Designing a minibinder against a Xylophilus adhesin E-like protein

The surface we are looking at has two parts: a patch of strands and loops with exposed hydrophobic side chains, and an arginine-rich, largely helical stretch near the C-terminus. It belongs to a surface-adhesin protein E-like domain-containing protein from Xylophilus, and a 74-residue minibinder lies across both parts.

Here is the target: MSARILAFLLLFGSCGLAQAVEWFTLIGDKNDPAVDTAQLDSSTLVRKGDRLMLRFRVNLAQARKLDGGEVYQSYVSHITVDCASQSVFHDSQERFPEPFWQGESRTETFVQPKPMAFGGLSPDPKRRILNAACGPRSRH

And here is the starting binder: MEIYLLFVKSKEKAKKLVNSPIFKKYKDDAYFVGENDDDDDDVEKDISESKDDDILLNFKEMPEEDFKELKKLV

In silico complex, binder last:
């Protein structure tokens, strides 16, 4: 049993720990799969002028079906927040067939950003996303 | 000057953070990210009333070096 083999195993274990992303819960309960849960990635905020780019993810209590028959129960989106116009857009959406972002995913990238990012969630997370990215004075 | 989000996984650490000199320097630019759309500027009160140990703060304008110093407290 060589030291090189042991170092390999330790390195792979460390990679798992380094993949922890800080997901903040905006809606729902991360510990309760019976409710829809929406989360924001606080660690990857990127600013470009009046626009901020964030990762946003949703775990759905119930699977959803698209018009083409695709079934998904969780997704990760890259979103753009425009604080000046108080708008939130999907730039892309990676959909998963299983809850908790499991299974073979399918990614849709929008050529034109989509302003209707959050249909079906209750409460609507848009205002909470705006408050997180732009601050509580977003309506002023 | 940049916008920063700070995730604090402990309500107690968040309470200590808001009493620090570095936080007080940016108090007017600090906001609690909560479930409600409250325009309350009292971040310390919002932290105390939170039902969750996970706390998210927004800082509207802060130099990177000060954010790094602030982050060391949590």
């Amino acid at each position: 049993m060589s030291a090189r083999i042991l170092a390999f195993l330790l390195l792979f274990g460390s990679c798992g720990l380094a993949q922890a992303v800080e997901w903040f819960t905006l809606i729902g309960d991360k510990n309760d799969p019976a409710v829809d849960t929406a989360q924001l990635d606080s660690s990857t905020l990127v600013r470009k002028g009046d626009r901020l780019m964030l990762r946003f993810r949703v775990n759905l209590a119930q699977a959803r079906k698209l018009d083409g028959g695709e079934v998904y129960q969780s997704y990760v989106s890259h979103i753009t927040v425009d604080c000046a116009s108080q708008s939130v857009f999907h730039d892309s959406q990676e959909r998963f067939p299983e809850p908790f972002w499991q299974g073979e995913s399918r990614t849709e990238t929008f050529v034109q950003p989509k302003p209707m990012a959050f249909g079906g969630l209750s409460p609507d997370p848009k205002r909470r996303i705006l408050n997180a990215a732009c601050g509580p004075r977003s309506r002023h | 000057m940049e916008i920063y989000l700070l995730f604090v996984k402990s309500k107690e650490k968040a309470k200590k953070l808001v009493n620090s000199p570095i936080f007080k320097k940016y108090k007017d630019d600090a906001y609690f990210v909560g479930e409600n759309d409250d325009d309350d500027d009292d971040v310390e009160k919002d932290i105390s009333e939170s039902k969750d140990d996970d706390i998210l703060l927004n800082f509207k304008e802060m130099p990177e070096e000060d954010f790094k110093e602030l982050k060391k407290l949590v």

All structures and binding effects here are model predictions, and none is an experimental finding. At the outset, the binder's Ile3, Leu5, Phe7 and Leu56 cover the hydrophobic patch, while its Tyr31, Val33, Asn58 and an acidic loop face the C-terminal stretch. Each trial makes substitutions in the current lead, the best design so far, and is compared with it.

1. We begin with E35Q, and per the model, binding moves neither up nor down. The binder's loop residue Glu35 rests against the target's Arg128. Glutamine touches target Leu26 instead and hydrogen-bonds to Arg128 through its backbone, while salt bridges elsewhere reshuffle. The negative charge seems dispensable, and we keep the starting design.

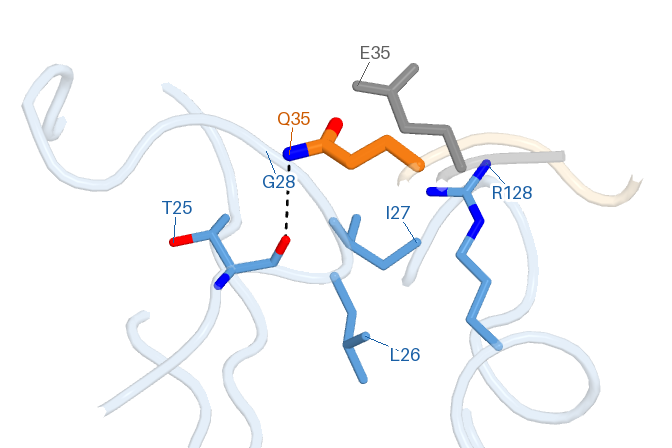
E35Q near the target's Leu26 and Arg128, with the old side chain gray, the new one orange and target residues blue. Dashes in these pictures mark polar contacts in a single prediction; the text goes by what most predictions agree on, which may be fewer bonds.

2. If the binder acquires E35K, the complex is predicted to be about as stable as before. Lysine also makes a backbone hydrogen bond to the target's Arg128, and binder Asp39 loses its salt bridge to target Arg139. Position 35 tolerates even a reversed charge, perhaps because a backbone bond needs no particular side chain. The current lead stays.

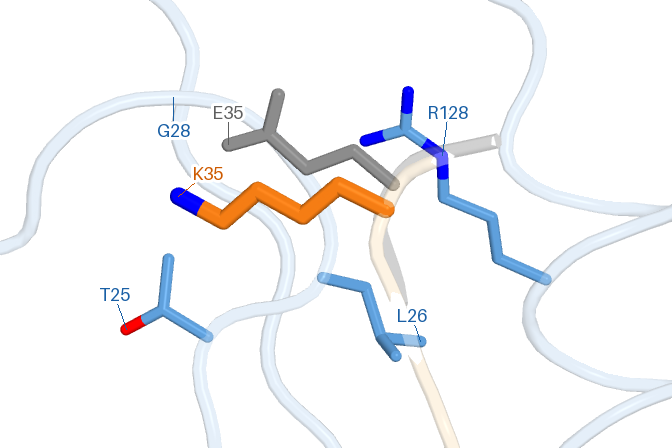
E35K with the target's Leu26 and Arg128.

3. The binder carrying D39P shows essentially no change in predicted affinity. In the acidic loop, Asp39's salt bridge to the target's Arg139 gives way to a proline resting on target Pro136. That exchange may be an even one, or the bridge may be worth little. We leave it behind.

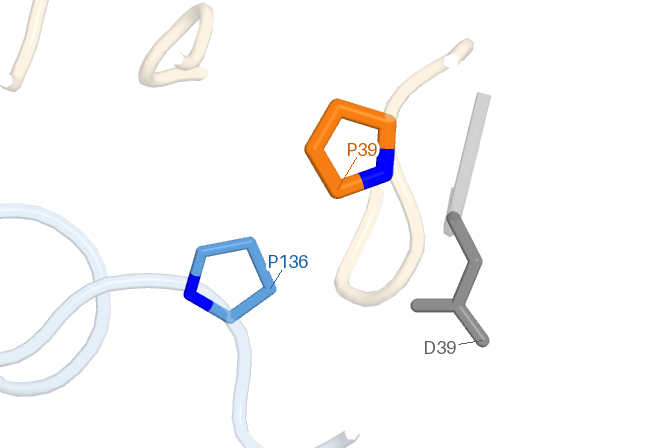
D39P beside the target's Pro136, with the old binder laid onto the new pose.

4. With D40S, modelled binding moves upward. Neither aspartate nor serine at this loop position holds a steady contact with the target. Nearby, however, the binder's Val33 and Asn36 gain backbone hydrogen bonds to target Arg128 and Asn131, respectively. Removing a charge from a run of aspartates may let the loop settle differently. This becomes the current lead.

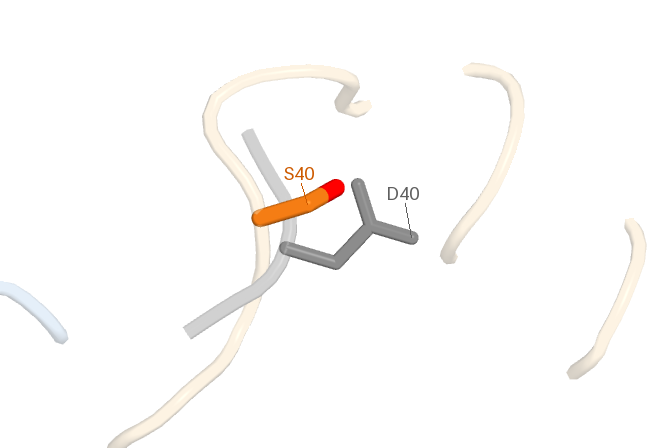
D40S, with no target residue close enough to be drawn.

5. Given I3F, L5P, D54M and L56Y together, the complex is expected to be far less stable. The binder's Ile3 and Leu5 had covered target residues including Leu45 and Leu52, with Asp54 and Leu56 against target Phe24. Now the model cannot place the binder reliably. Proline in the first strand is a plausible culprit, since it removes a backbone hydrogen-bond donor, but nothing isolates it. We discard the set.

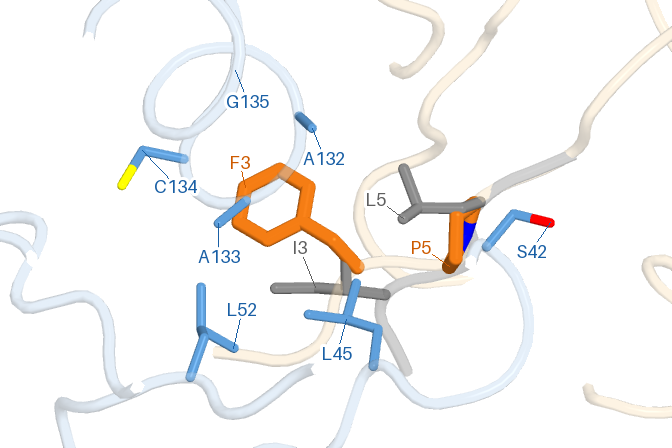
I3F and L5P near the target's Ser42, Leu45 and Leu52, with the variant laid onto the earlier design's pose.

6. The binder carrying I3D, D39E, D54E and N58R shows a predicted gain in affinity. Its residue 3 trades hydrophobic contact for a salt bridge with target Arg47. Glu39 reaches the target's Ser138 and Arg139, while Glu54 only grazes target Phe24 and Arg128. In the third strand, Asn58 had hydrogen-bonded to the backbone of target Ala132; arginine adds Ala133 and lies along Cys134 and Gly135, despite the like charge of Arg47 nearby. We cannot divide the credit, and all four go forward.

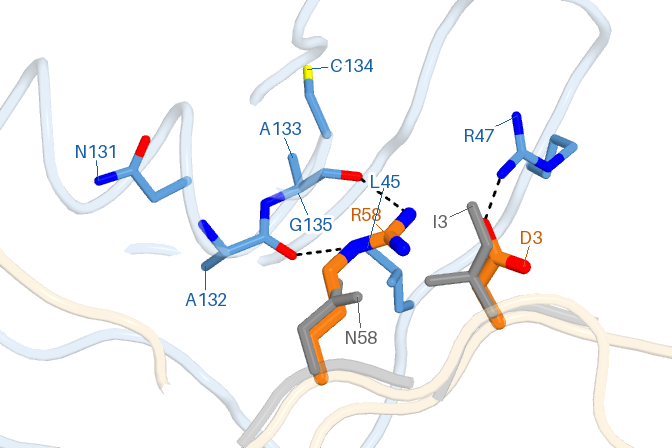
N58R and I3D with the target's Arg47 and Ala132 through Gly135.

7. After V33L, computed binding drops sharply. The binder's Val33 fits against target Asn131 and Ala132, with its backbone bonded to Arg128. With leucine, no trustworthy arrangement of the complex emerges. The site seems too tight for a longer side chain, so valine stays.

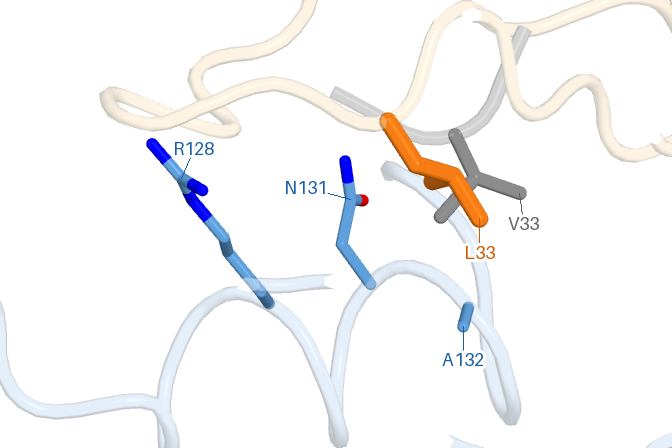
V33L with the target's Arg128, Asn131 and Ala132.

8. With R58I, the complex is predicted to be much less stable. Isoleucine cannot make the side-chain hydrogen bonds that the binder's Arg58 offers to the backbone of target Ala132 and Ala133. It only brushes that region, and the binder shifts. Those bonds appear to outweigh any repulsion from target Arg47, and we keep arginine.

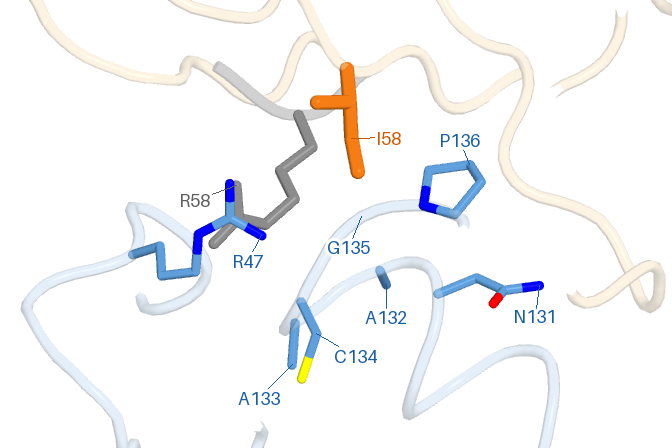
R58I with the target's Arg47 and Asn131 through Pro136.

9. The binder carrying E35A, N36Q, I55T and L56P shows a large loss of predicted affinity. Its Glu35 and Ile55 had been marginal contacts, but Asn36 had a backbone bond to target Asn131, and Leu56 rested on target Phe24. The variant has no dependable placement. Another strand proline is suspect, though unproven, and the set is dropped.

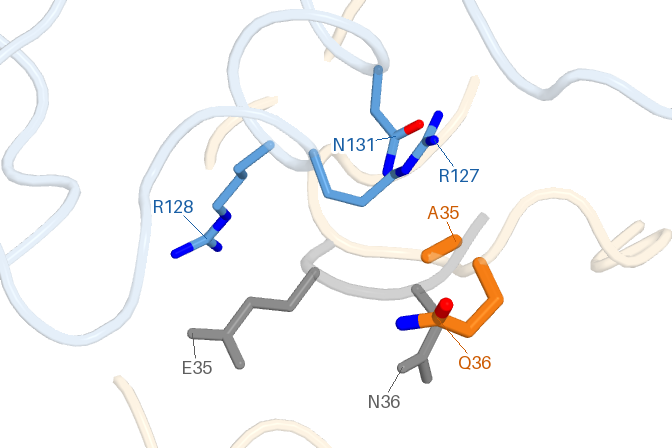
N36Q and E35A near the target's Arg127, Arg128 and Asn131, with the variant laid onto the earlier design's pose.

10. Per the model, Y31F leaves binding about where it was. In the binder's second strand, Tyr31 touches target Pro136 and Arg139, and phenylalanine keeps only Pro136. The ring, then, seems to matter more than the hydroxyl. The current lead is unchanged.

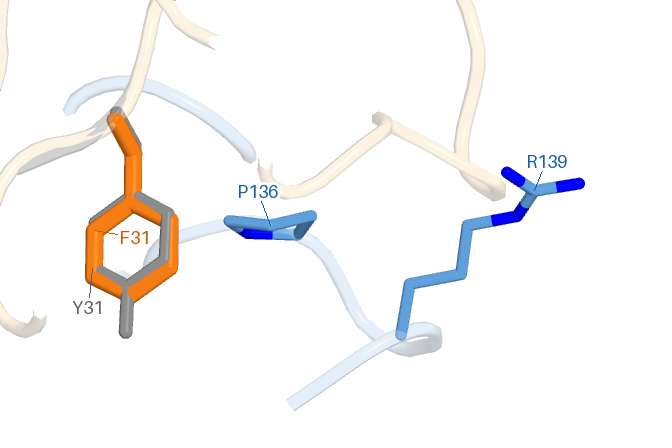
Y31F with the target's Pro136 and Arg139.

11. Given L5A, D28K, G34T and E35Q, the complex is expected to be less stable. The binder's Leu5 had touched target Ser42, Leu45 and Ala132, whereas alanine hardly reaches Leu45. Thr34 loses glycine's backbone bond to target Asn131, Lys28 makes no lasting contact, and Gln35 leans on target Arg128. E35Q was neutral earlier, so the losses at 5 and 34 look likelier causes. None is kept.

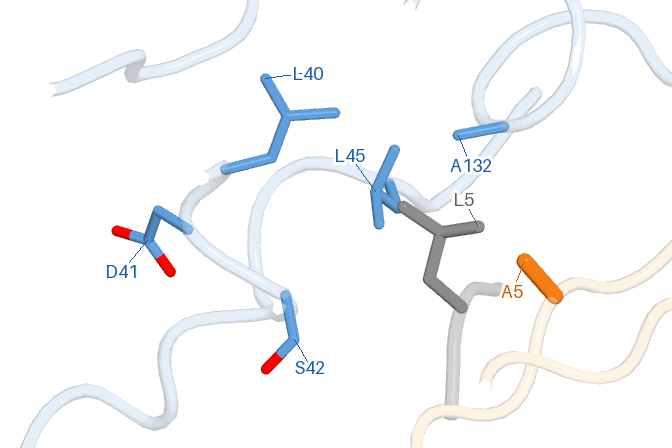
L5A with the target's Ser42, Leu45 and Ala132.

12. The binder carrying K9R, F32L, E39R and D41V shows a loss of modelled affinity. Its Arg9 preserves the salt bridge to target Glu22, and Leu32 just skims target Asn131. But positions 39 and 41 both lose their salt bridges to target Arg139, with Arg39 touching Pro136 instead. Making this loop less acidic beside so many arginines may be the cost, although binder Val33 also loses contacts. We keep the current lead.

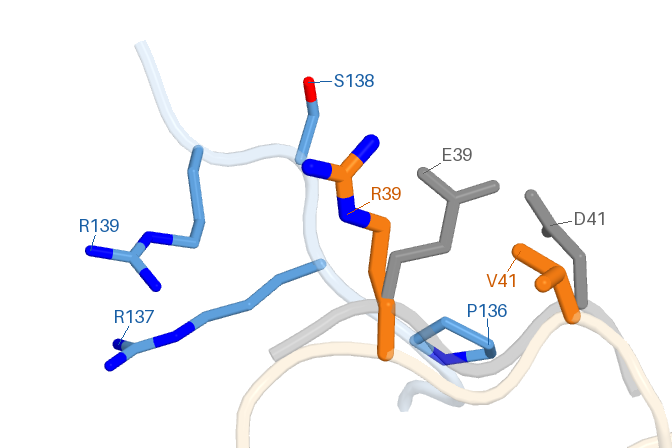
E39R and D41V with the target's Pro136 through Arg139.

13. With V33M, N36R, D41A and E54D, predicted binding falls steeply. The binder's Val33 and Asn36 had held target Arg128 and Asn131, Asp41 had paired with Arg139, and Glu54 was peripheral. The model finds no convincing way to seat the variant. A longer residue at 33 echoes trial 7, but the others may contribute, and all are set aside.

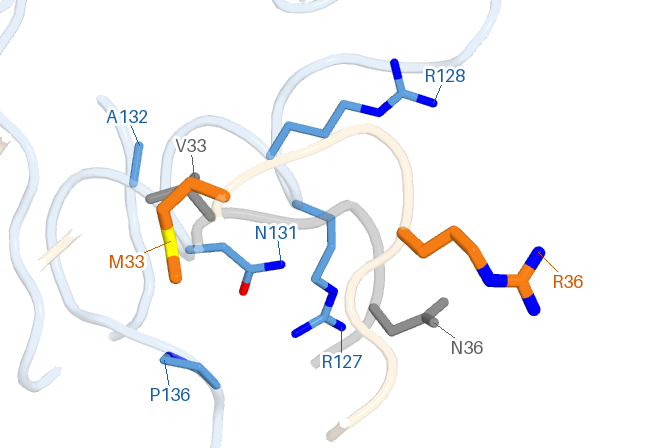
V33M and N36R with the target's Arg127, Arg128, Asn131 and Ala132.

14. If the binder acquires L5G, the complex is predicted to be far less stable. Glycine gains a backbone hydrogen bond with target Leu45 but gives up leucine's side-chain contacts with Ser42, Leu45 and Ala132. Lost hydrophobic cover, and perhaps a looser first strand, would account for this. Leucine remains.

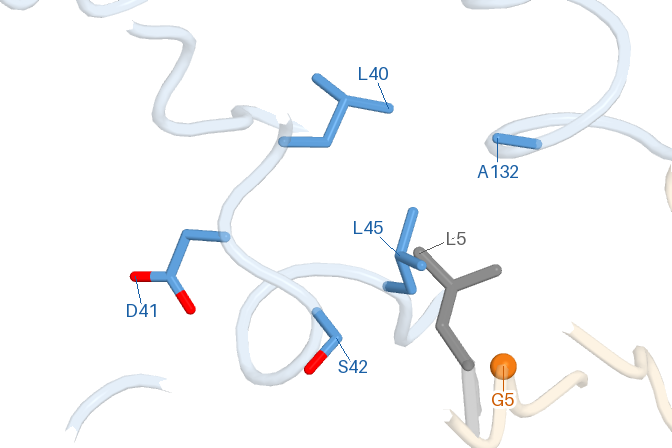
L5G with the target's Ser42, Leu45 and Ala132.

15. The binder carrying L56F shows a large drop in computed affinity. Like leucine, phenylalanine touches target Phe24, and it adds Leu40 and Ser42, yet binder Phe7 loses touch with target Trp23. The larger ring may disturb the neighbouring fit, so more contact need not help. We keep Leu56.

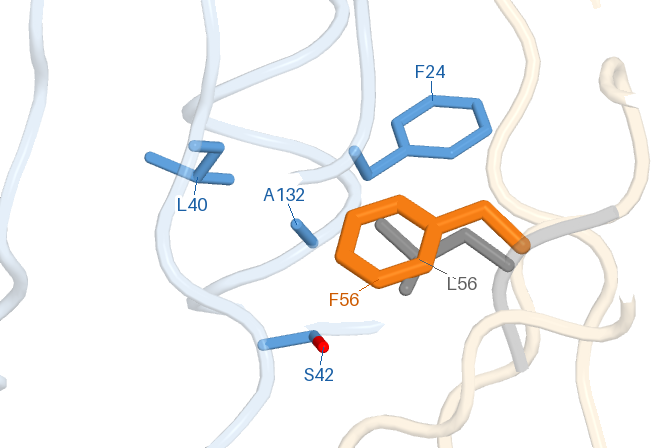
L56F with the target's Phe24, Leu40 and Ser42.

16. After Y31W, modelled binding rises. Tryptophan retains tyrosine's contacts with target Pro136 and Arg139, extends over Cys134 and Gly135, and hydrogen-bonds to the backbone of Asn131. The broader ring and its NH donor seem to suit this exposed backbone, even though binder Arg58 gives up some contact. This is now the current lead.

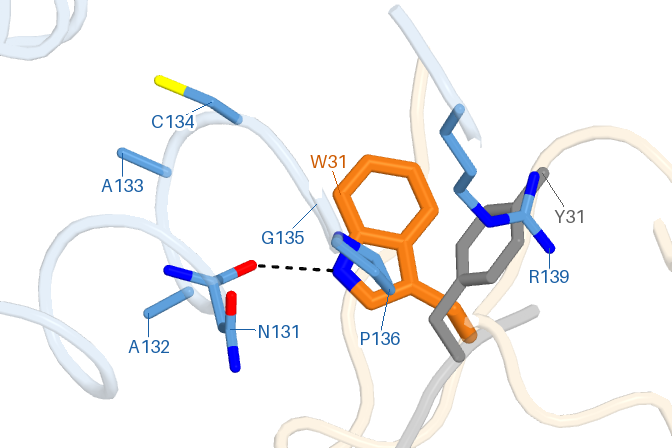
Y31W with the target's Asn131 through Pro136 and Arg139.

17. With V33I, the complex is expected to be much less stable. Isoleucine still touches target Asn131 and Ala132 and reaches Pro136, but the backbone bond to Arg128 disappears, as does binder Trp31's bond to Asn131. As with leucine, one extra carbon appears to be too much. Valine stays.

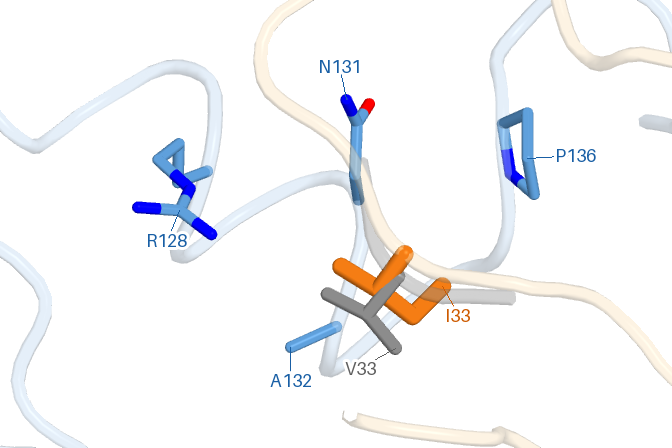
V33I with the target's Arg128, Asn131, Ala132 and Pro136.

18. The binder carrying L5F, D28S, E39Q and L56F shows reduced predicted affinity. Its Phe5 adds target Leu54 and Ala132, Phe56 adds Ser42, and Gln39 adds a hydrogen bond to Asn131. However, Ser28 loses a backbone bond to target Arg139, and binder Asp37 loses close contact with Arg127 and Arg137. L56F is suspect from trial 15, though the contacts do not explain why this loss is milder. The set is dropped.

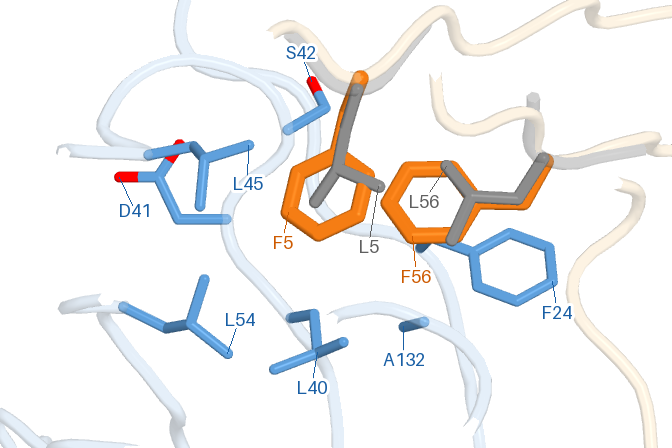
L5F and L56F with the target's Phe24, Ser42, Leu45, Leu54 and Ala132.

The best design overall comes from trial 16 and carries I3D, Y31W, D39E, D40S, D54E and N58R. It is predicted to bind far better than the start, and the model is confident of its interface.

Here is its sequence: MEDYLLFVKSKEKAKKLVNSPIFKKYKDDAWFVGENDDESDDVEKDISESKDDEILLRFKEMPEEDFKELKKLV

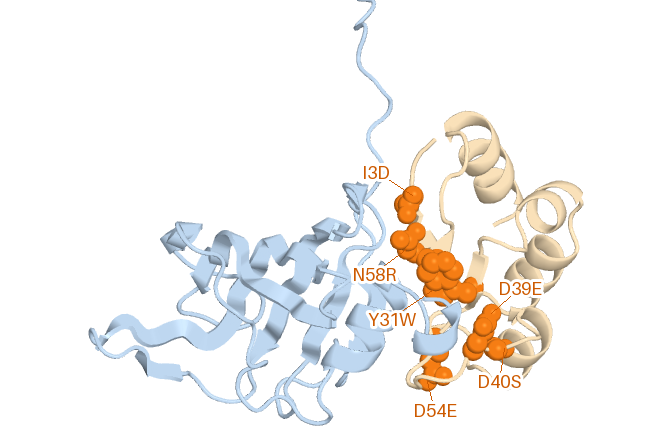
The whole final complex, with the target pale blue, the binder pale orange and side chains that differ from the start as orange spheres.

So what does this target want? Along its C-terminal stretch, the predictions favor hydrogen bonds to exposed backbone, from tryptophan at binder position 31 and arginine at 58. They favor valine at 33, small enough to let the binder's loop bond to target Arg128 and Asn131. On the hydrophobic patch, they favor leucines at binder positions 5 and 56, against target Leu45 and Phe24, alongside Phe7, which was never varied.

Around the edges, the favored design meets the target's arginines with acidic residues, including Asp3 and Asp37, though neither was tested alone. Binder positions 35 and 39 look forgiving, and serine is preferred to aspartate at 40. The predictions argue against enlarging residue 33, stripping the side chain from 5, putting an aromatic ring at 56 or a hydrophobic residue at 58, and, more tentatively, placing proline in the binder's strands.